Nanobody substitutions against a bacterial BMC domain

A glutamate stood out at this site, a charged side chain among the largely hydrophobic residues of a face built from β-strands. The target was a bacterial BMC domain-containing protein, of the family that forms microcompartment shells, and the binder was a 119-residue nanobody. None of these binders was made or assayed; all structures and outcomes were computed.

Target sequence: MSSEAIGLIETKGLVAQIEASDAMLKAANVTLVDQIQIGGAFITTVIQGDIGSVRAAVDAGAAAASQIGELVGAHVIARPSEGLMANFI

Starting nanobody: QVQLVESGGGLVQAGGSLRLSCAASGYTGIILAMGWYRQAPGKERELVAGINLQLGSTYYADSVKGRFTISRDNAKNTVYLQMNSLKPEDTAVYYCAAALIGLGGKEYWGQGTQVTVSS

The two are predicted to dock like this:
Amino acid sequence: MSSEAIGLIETKGLVAQIEASDAMLKAANVTLVDQIQIGGAFITTVIQGDIGSVRAAVDAGAAAASQIGELVGAHVIARPSEGLMANFI
Amino acid sequence: QVQLVESGGGLVQAGGSLRLSCAASGYTGIILAMGWYRQAPGKERELVAGINLQLGSTYYADSVKGRFTISRDNAKNTVYLQMNSLKPEDTAVYYCAAALIGLGGKEYWGQGTQVTVSS
Repeated sequence: MSSEAIGLIETKGLVAQIEASDAMLKAANVTLVDQIQIGGAFITTVIQGDIGSVRAAVDAGAAAASQIGELVGAHVIARPSEGLMANFI
Repeated sequence: QVQLVESGGGLVQAGGSLRLSCAASGYTGIILAMGWYRQAPGKERELVAGINLQLGSTYYADSVKGRFTISRDNAKNTVYLQMNSLKPEDTAVYYCAAALIGLGGKEYWGQGTQVTVSS
């Protein structure tokens, strides 16, 4: 789907990532598509869905992770597989 | 086919510096992270430094913190490891690794480049 967005949340530690992932999935209709660990304790969860859902989920997940002090970063990629869109204005 | 090509290894005296490069090619999609691992004879492969290419965060093993710096070019297809104040303990084969989004955490590896630090 050309309009699907990707959300990224990186935390230090598994506990923060579980809390963030739970919050993301409860906040909006998004799909968890990947979870990638870097540097032992640093975990990035990747979600996908429409842009509004992804933004809502990332906001909720970042808030959850930040409350326990383990949020490293969060980002939304609105059109990660951007090719030439046939419906250009 | 994803290819990671390391360069910059060699022989250097203790206290010296080397800069490793890793160029990624042949991939589709988005690289989430790249990093450098090393393996000395008789030891397990260990993470030396990593960078999240989407968020910019960096990670270092305690043994290299303050001496090594990982960086990337603006095109996000090449990463560097600047290794300063090298010690004999840094002698190892250094491997570049990359993880792409959507592949279940699968890492791709380069062939490795030898770094030898003599006293």

Numbering ran sequentially along each chain, without an antibody scheme. That glutamate, target Glu10, initially accepted hydrogen bonds from CDR2 residues Ser57 and Tyr59, while binder Asn52 bonded to target Thr44. The CDR3 backbone at Gly102, Leu103 and Gly104 bonded to target Asp34, and CDR1 Leu32 rested on target Ile36 and Thr44.

Mutant 1. Summary for Leu55Phe with Tyr59Gly, both in CDR2: a predicted improvement. Phe55 kept the leucine's contacts with target Glu10, Gly73, Ala74 and His75 and also reached Leu8, a patch that plausibly suited a flat ring. Gly59 gave up the tyrosine's bond to target Glu10 and its packing on Ile38 and Phe42, while binder Ser57 settled against Phe42. Binder Ala33 and Ile101 lost packing on target Ile38 and Val46, respectively. Neither substitution could be credited alone, and both were carried forward.

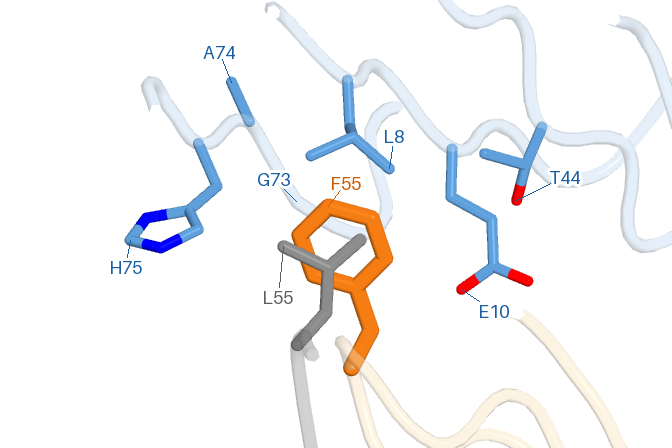
Leu55Phe near target Leu8, Glu10, Gly73, Ala74 and His75, with the old side chain gray, the new one orange and target residues blue. Only one of the repeated predictions is pictured each time, with dashes for its possible hydrogen bonds; the text counts only contacts that most of the models share.

Mutant 2. Taken together, Ala33Glu in CDR1 with Gly102Asn and Leu103Tyr in CDR3 were predicted to bind far less tightly than the best design so far. No reliable pose emerged. Binder Ala33 had lain at the edge of target Ile36 and Ile38, poor company for a charge, and Gly102 had bonded to target Asp34 through its backbone, with Leu103 just brushing it. Either the new charge or a crowded loop could have been responsible.

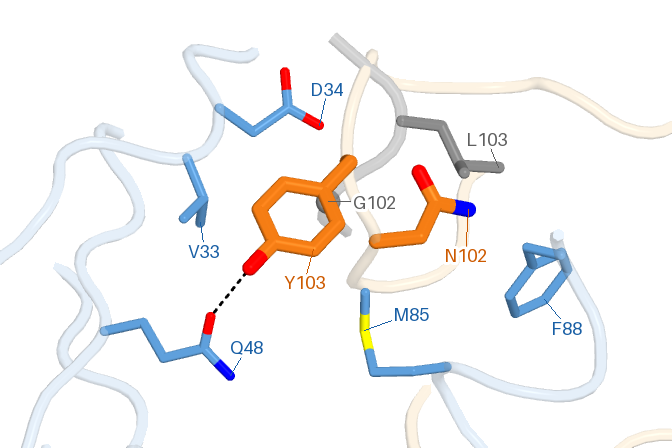
Gly102Asn and Leu103Tyr near target Val33, Asp34, Gln48, Met85 and Phe88.

Mutant 3. The set Leu32Val, Asn52Ser and Leu103Ile was worth a look, because it was predicted to impair binding severely. The binder could not be placed with confidence. Its Leu32 had covered target Ile36 and Thr44, and its Asn52 had bonded to Glu10 and Thr44; shorter side chains may have fallen short of both. Leu103 had contributed little contact.

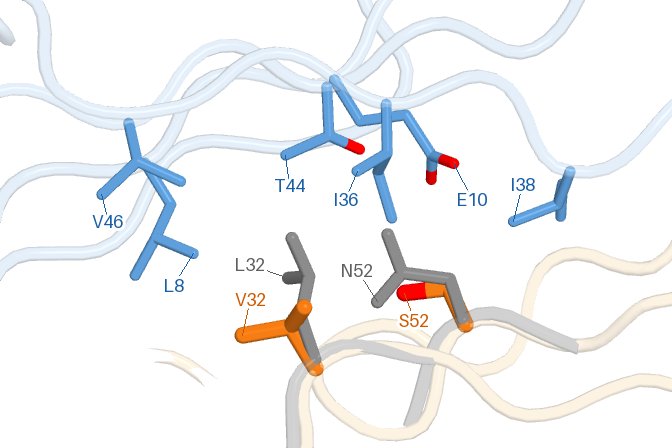
Asn52Ser and Leu32Val, overlaid on the earlier design's pose, near target Glu10, Ile36, Ile38 and Thr44.

Mutant 4. Entry for Tyr27Arg, Ile101Met and Gly104Ser: a predicted regression from the best design so far. In CDR1, Arg27 only grazed target Asn87, where the tyrosine had held no steady contact. In CDR3, Met101 lay on target Ile6 as the isoleucine had, but Ser104 lacked the glycine's backbone bond to Asp34. That loss was the likeliest cause, perhaps because the turn needed glycine's flexibility.

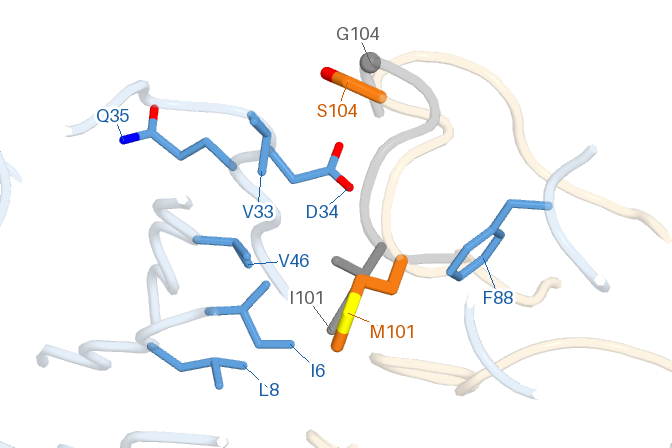
Ile101Met and Gly104Ser near target Ile6, Val33, Asp34 and Gln35.

Mutant 5. Summary for Asn52Lys with Ser57Leu in CDR2: a large predicted setback. No dependable pose was found. Both original side chains had hydrogen-bonded to target Glu10, with Asn52 also reaching Thr44 and Ser57 lying against Phe42. Leucine could not replace the hydroxyl, and lysine, despite its complementary charge, may have been too long.

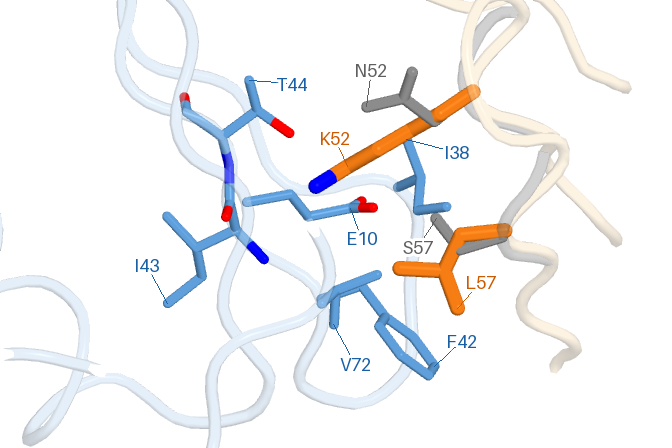
Asn52Lys and Ser57Leu, overlaid on the earlier design's pose, near target Glu10, Phe42 and Thr44.

Mutant 6. The mutant carrying Asn52Thr, Phe55Tyr and Gly102Ser was expected to bind much less tightly than the best design so far. Its placement was uncertain. The substitutions altered the amide bonded to target Glu10 and Thr44, the ring over target Gly73 and Ala74, and a glycine bonded to target Asp34. Each was chemically modest, and their effects could not be separated here.

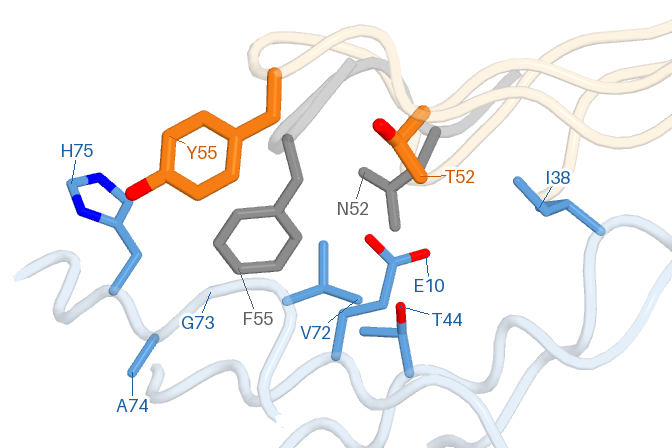
Phe55Tyr and Asn52Thr, overlaid on the earlier design's pose, near target Glu10, Thr44, Gly73, Ala74 and His75.

Mutant 7. The combination of Ile30Thr, Asn52Arg and Gly102Asp merited a look, because it sharply impaired predicted binding. Again no credible pose formed. CDR1 Ile30 had offered a nonpolar surface to target Ile77. Arginine was probably too large for the asparagine's place between target Glu10 and Thr44, and Asp102 would have brought a like charge close to target Asp34.

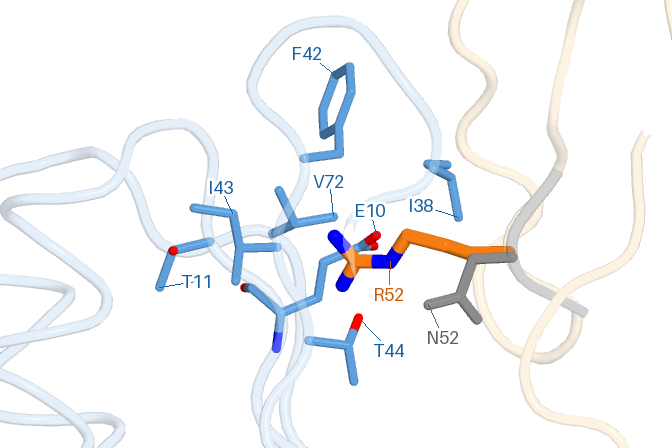
Asn52Arg, overlaid on the earlier design's pose, near target Glu10, Ile38, Phe42 and Thr44.

Mutant 8. Entry for Gln54Ile in CDR2: a large predicted improvement on the best design so far. The glutamine had only skimmed target Leu8 and Ile77, whereas isoleucine packed against Leu8. A hydrocarbon side chain presumably suited this greasy patch better than an amide. In CDR3, Gly104 also gained a backbone-to-backbone bond with target Val33. Ile54 was kept, joining Phe55 and Gly59.

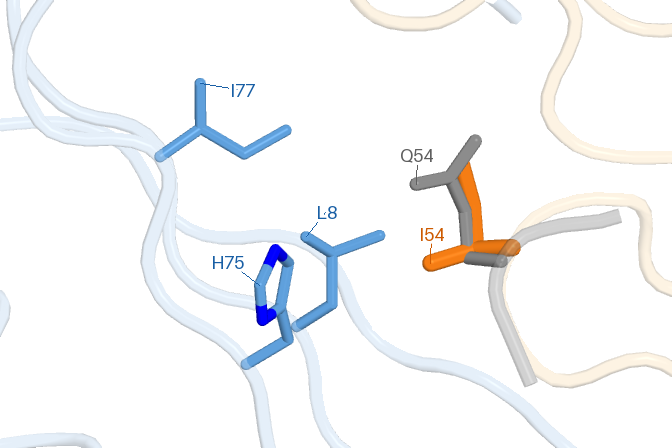
Gln54Ile near target Leu8, His75 and Ile77.

Mutant 9. Summary for Phe55Gln: a major predicted setback. This lone CDR2 substitution left no trustworthy pose. The phenyl ring had spread across target Leu8, Glu10, Gly73, Ala74 and His75, and a flexible polar side chain apparently could not replace that broad nonpolar cover.

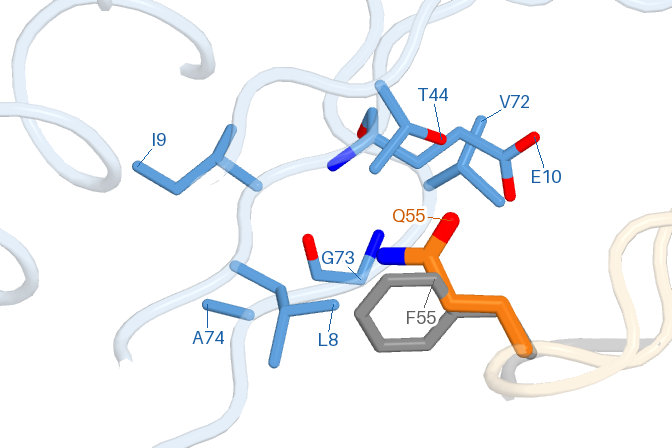
Phe55Gln, overlaid on the earlier design's pose, near target Leu8, Glu10, Gly73 and Ala74.

Mutant 10. Taken together, Ile30Val and Ser57Asn were predicted to bind less tightly than the best design so far. Binder residue 30 exchanged target Met85 for Leu84. Asn57 preserved the hydrogen bond to target Glu10 but not the serine's packing on Phe42. In CDR3, Gly102 and Leu103 lost their bonds to target Asp34, and Gly104 its bond to Val33. The local contacts did not explain these distant losses.

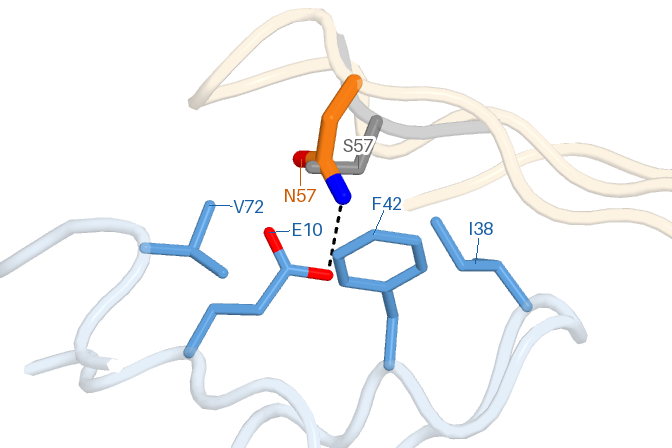
Ser57Asn near target Glu10, Ile38, Phe42 and Val72.

Mutant 11. Gly59Ser in CDR2 was worth a look, because it was predicted to weaken binding greatly. Where glycine had made only glancing contact, serine bonded to the backbone of target Gly39 and packed on Phe42. The pose shifted, however. Binder Ala33, Leu47 and Ile101 gained packing, but backbone bonds were lost from binder Gly50 to target Ile38, Leu103 to Asp34 and Gly104 to Val33. The new contacts seemed to cost more than they supplied.

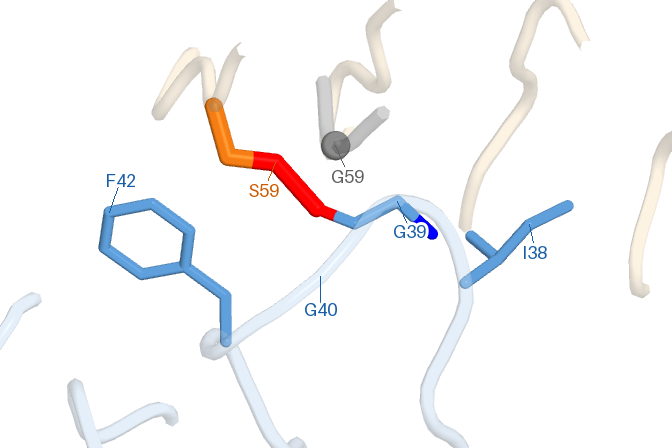
Gly59Ser near target Ile38, Gly39, Gly40 and Phe42.

Mutant 12. Entry for Phe55Met, Ser57Val and Gly59Trp, all in CDR2: a steep predicted regression. The complex had no well-defined arrangement. The set removed the ring over target Gly73 and the hydroxyl bonded to target Glu10, and put a bulky indole beside target Gly39 and Gly40. Any of these might have been enough.

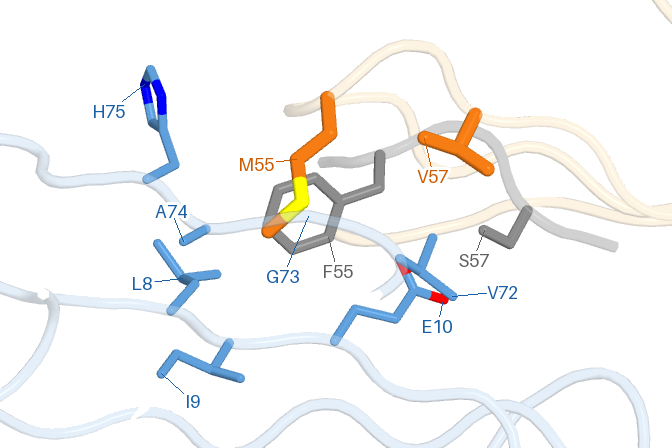
Phe55Met and Ser57Val near target Leu8, Glu10, Val72, Gly73 and His75.

Mutant 13. Summary for Phe55Ile with Gly105His: a predicted setback. Ile55 held target Glu10 and Gly73 but let go of Leu8, Ala74 and His75, as though a branched chain covered less than a ring. His105 lost the glycine's backbone bond to target Asp34, and neighbouring CDR3 bonds to Asp34 and Val33 went too. Binder Ile54 reached target His75 and Tyr60 formed a backbone bond with target Gly40, without making up the difference.

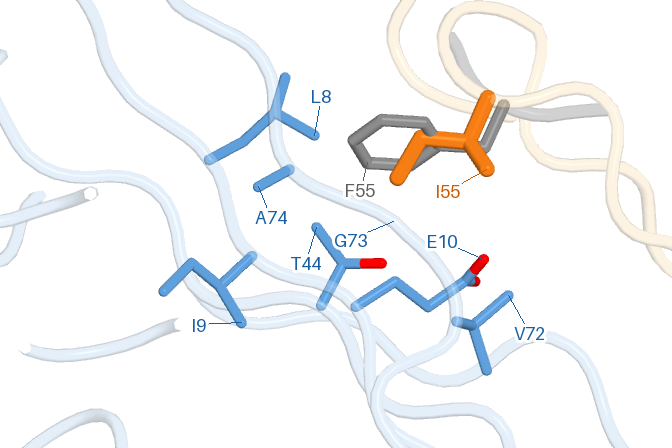
Phe55Ile near target Leu8, Glu10, Gly73 and Ala74.

Mutant 14. Taken alone, Phe55Tyr was expected to bind far less tightly than the best design so far. One added hydroxyl was enough to leave the pose unresolved. The phenylalanine had fitted against target Leu8, Glu10 and Gly73 through His75, so the ring's tip probably had no room or suitable partner for a polar group. This substitution could also have accounted for mutant 6.

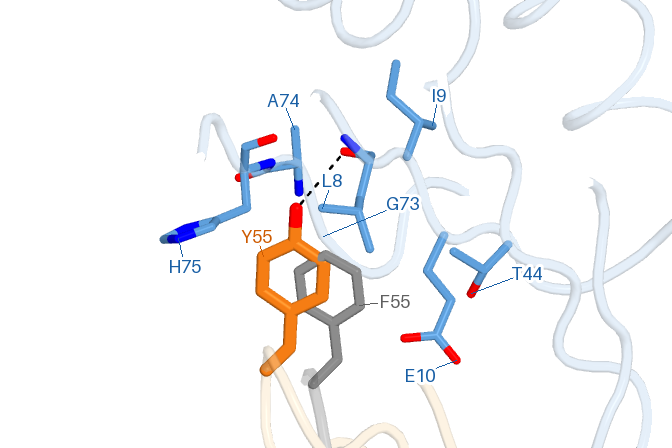
Phe55Tyr near target Leu8, Glu10, Gly73, Ala74 and His75.

Mutant 15. Asn52Gly in CDR2 deserved a look, because it impaired predicted binding. The asparagine's packing on target Glu10 and bond to Thr44 gave way to a faint contact with Ile38. Binder Leu32 and Ala33 gained packing, but Gly50 lost its backbone bond to target Ile38 and Phe55 left target Leu8. The amide thus appeared to help seat the whole loop, although a pose survived without it.

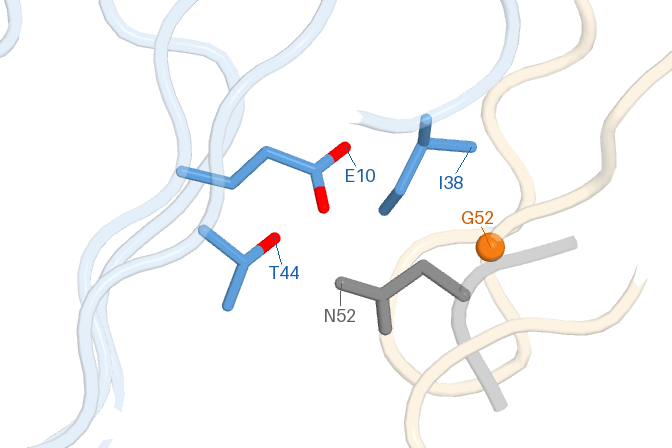
Asn52Gly near target Glu10, Ile38 and Thr44.

Mutant 16. Entry for Gly59Lys, Gly104Asn and Gly105Pro: a large predicted regression. No convincing pose remained. Binder Gly104 had bonded to target Val33 and Asp34, and Gly105 to Asp34. Proline has no backbone NH to offer a carboxylate, and asparagine may have distorted the turn. Lys59 also added length and charge beside target Ile38 and Phe42.

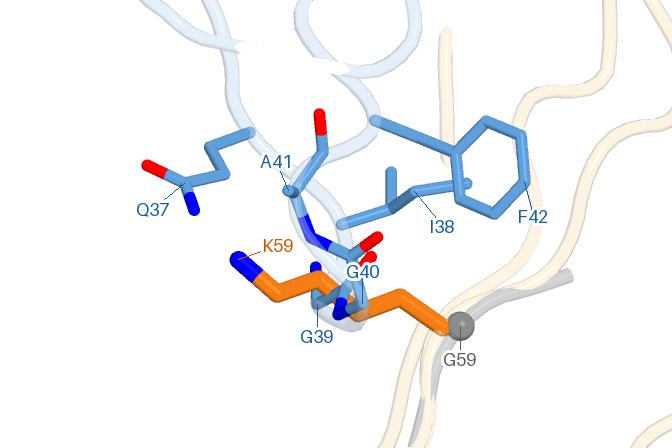
Gly59Lys, overlaid on the earlier design's pose, near target Ile38, Gly39, Gly40 and Phe42.

Mutant 17. Summary for Thr28Gln in CDR1 with Ala99Ser and Leu103His in CDR3: a predicted improvement. Gln28 made no steady contact, where threonine had touched target Glu82. Ser99 brushed target Ile36 as alanine had, and His103 retained the backbone bond to target Asp34. These contacts did not explain the gain, and no substitution was isolated. All three were carried forward.

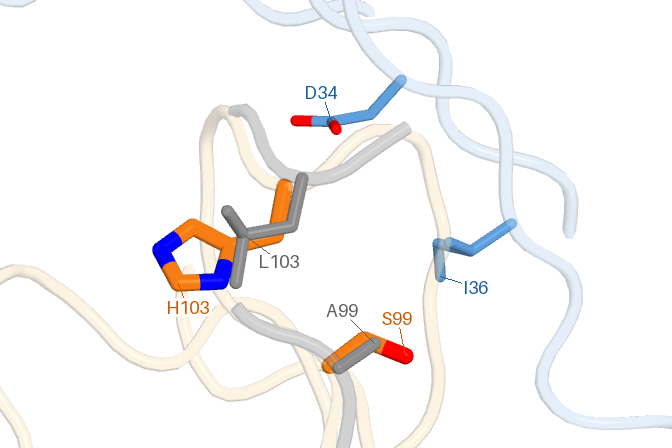
Leu103His and Ala99Ser near target Asp34 and Ile36.

Mutant 18. The pair Ile30Val and Ser57Ala was predicted to bind much less tightly than the best design so far. The binder found no reliable position. Its Ile30 had hardly reached target Ile77, whereas Ser57 had bonded to Glu10 and packed on Phe42. Mutant 10, on an earlier background, had kept a pose with Val30 and a hydrogen-bonding Asn57, so suspicion fell on the missing hydroxyl.

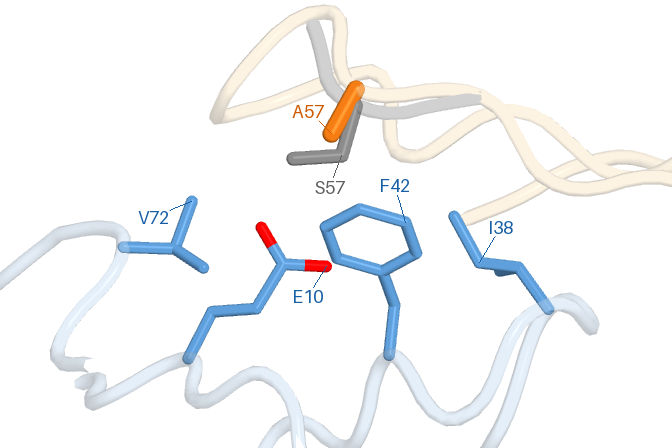
Ser57Ala, overlaid on the earlier design's pose, near target Glu10, Ile38, Phe42 and Val72.

Mutant 19. Gly50Val in CDR2 with Gly102Phe in CDR3 was worth a look, because it greatly impaired predicted binding. Val50 packed on target Ile38 in place of a backbone bond, and Phe102 traded its bond to target Asp34 for packing on Val33, Leu84 and Phe88. Binder Leu32, Ala33 and Leu47 also gained packing, but Gly104 lost its bond to target Val33 and Gly105 its bond to Asp34. The added bulk probably held the backbones apart.

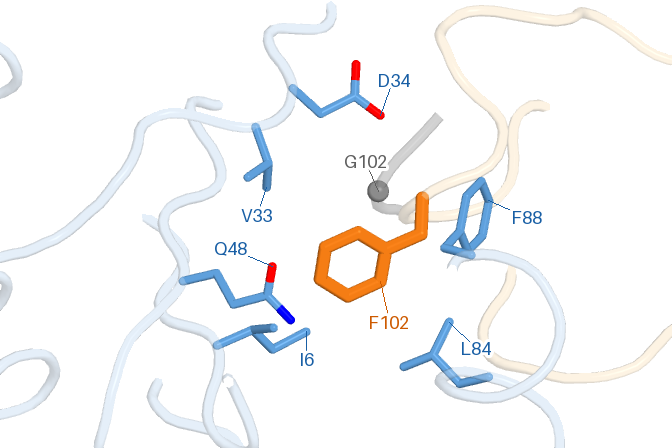
Gly102Phe near target Val33, Asp34, Leu84 and Phe88.

The best design overall was mutant 17, carrying Thr28Gln, Gln54Ile, Leu55Phe, Tyr59Gly, Ala99Ser and Leu103His. It was predicted to bind far better than the starting nanobody, with a confidently modelled interface.

Final nanobody: QVQLVESGGGLVQAGGSLRLSCAASGYQGIILAMGWYRQAPGKERELVAGINLIFGSTGYADSVKGRFTISRDNAKNTVYLQMNSLKPEDTAVYYCAASLIGHGGKEYWGQGTQVTVSS

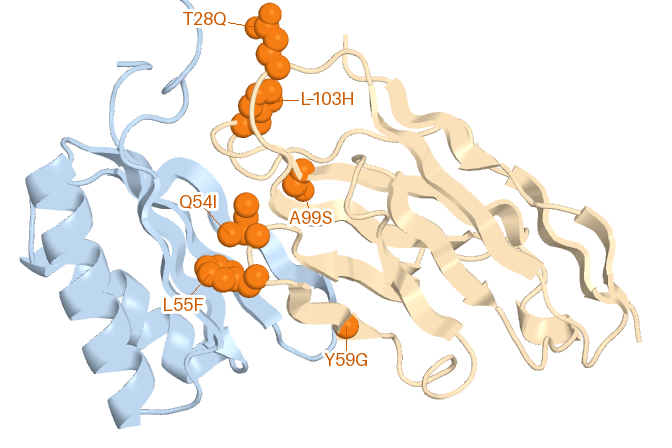
The whole final complex, with the target pale blue, the binder pale orange and side chains that differ from the start shown as orange spheres.

On the CDR2 side, the predictions favored phenylalanine at binder position 55, covering target Leu8, Glu10 and Gly73 through His75; glutamine and even tyrosine fared badly there. They favored nonpolar isoleucine at 54, near target Leu8, although that contact was not prominent in the final model. Around target Glu10 they preferred compact polar side chains, with Asn52 bonding to Thr44 and Ser57 bonding to the glutamate itself. Binder Leu32 and Ile101 supplied hydrophobic contact with target Ile36 and Ile6, respectively.

Elsewhere the predictions favored a close approach of the backbone: binder Gly50 against target Ile38, glycine rather than serine at binder position 59, and the CDR3 stretch Gly102, His103, Gly104 and Gly105 around target Asp34, with Gly104 also bonding to Val33. Every mutant that replaced one of these glycines fared worse, though mostly alongside other substitutions. The changes to avoid, by these predictions, were polar groups at 55, loss of the hydrogen-bonding side chains at 52 and 57, and extra packing bought at the expense of backbone hydrogen bonds.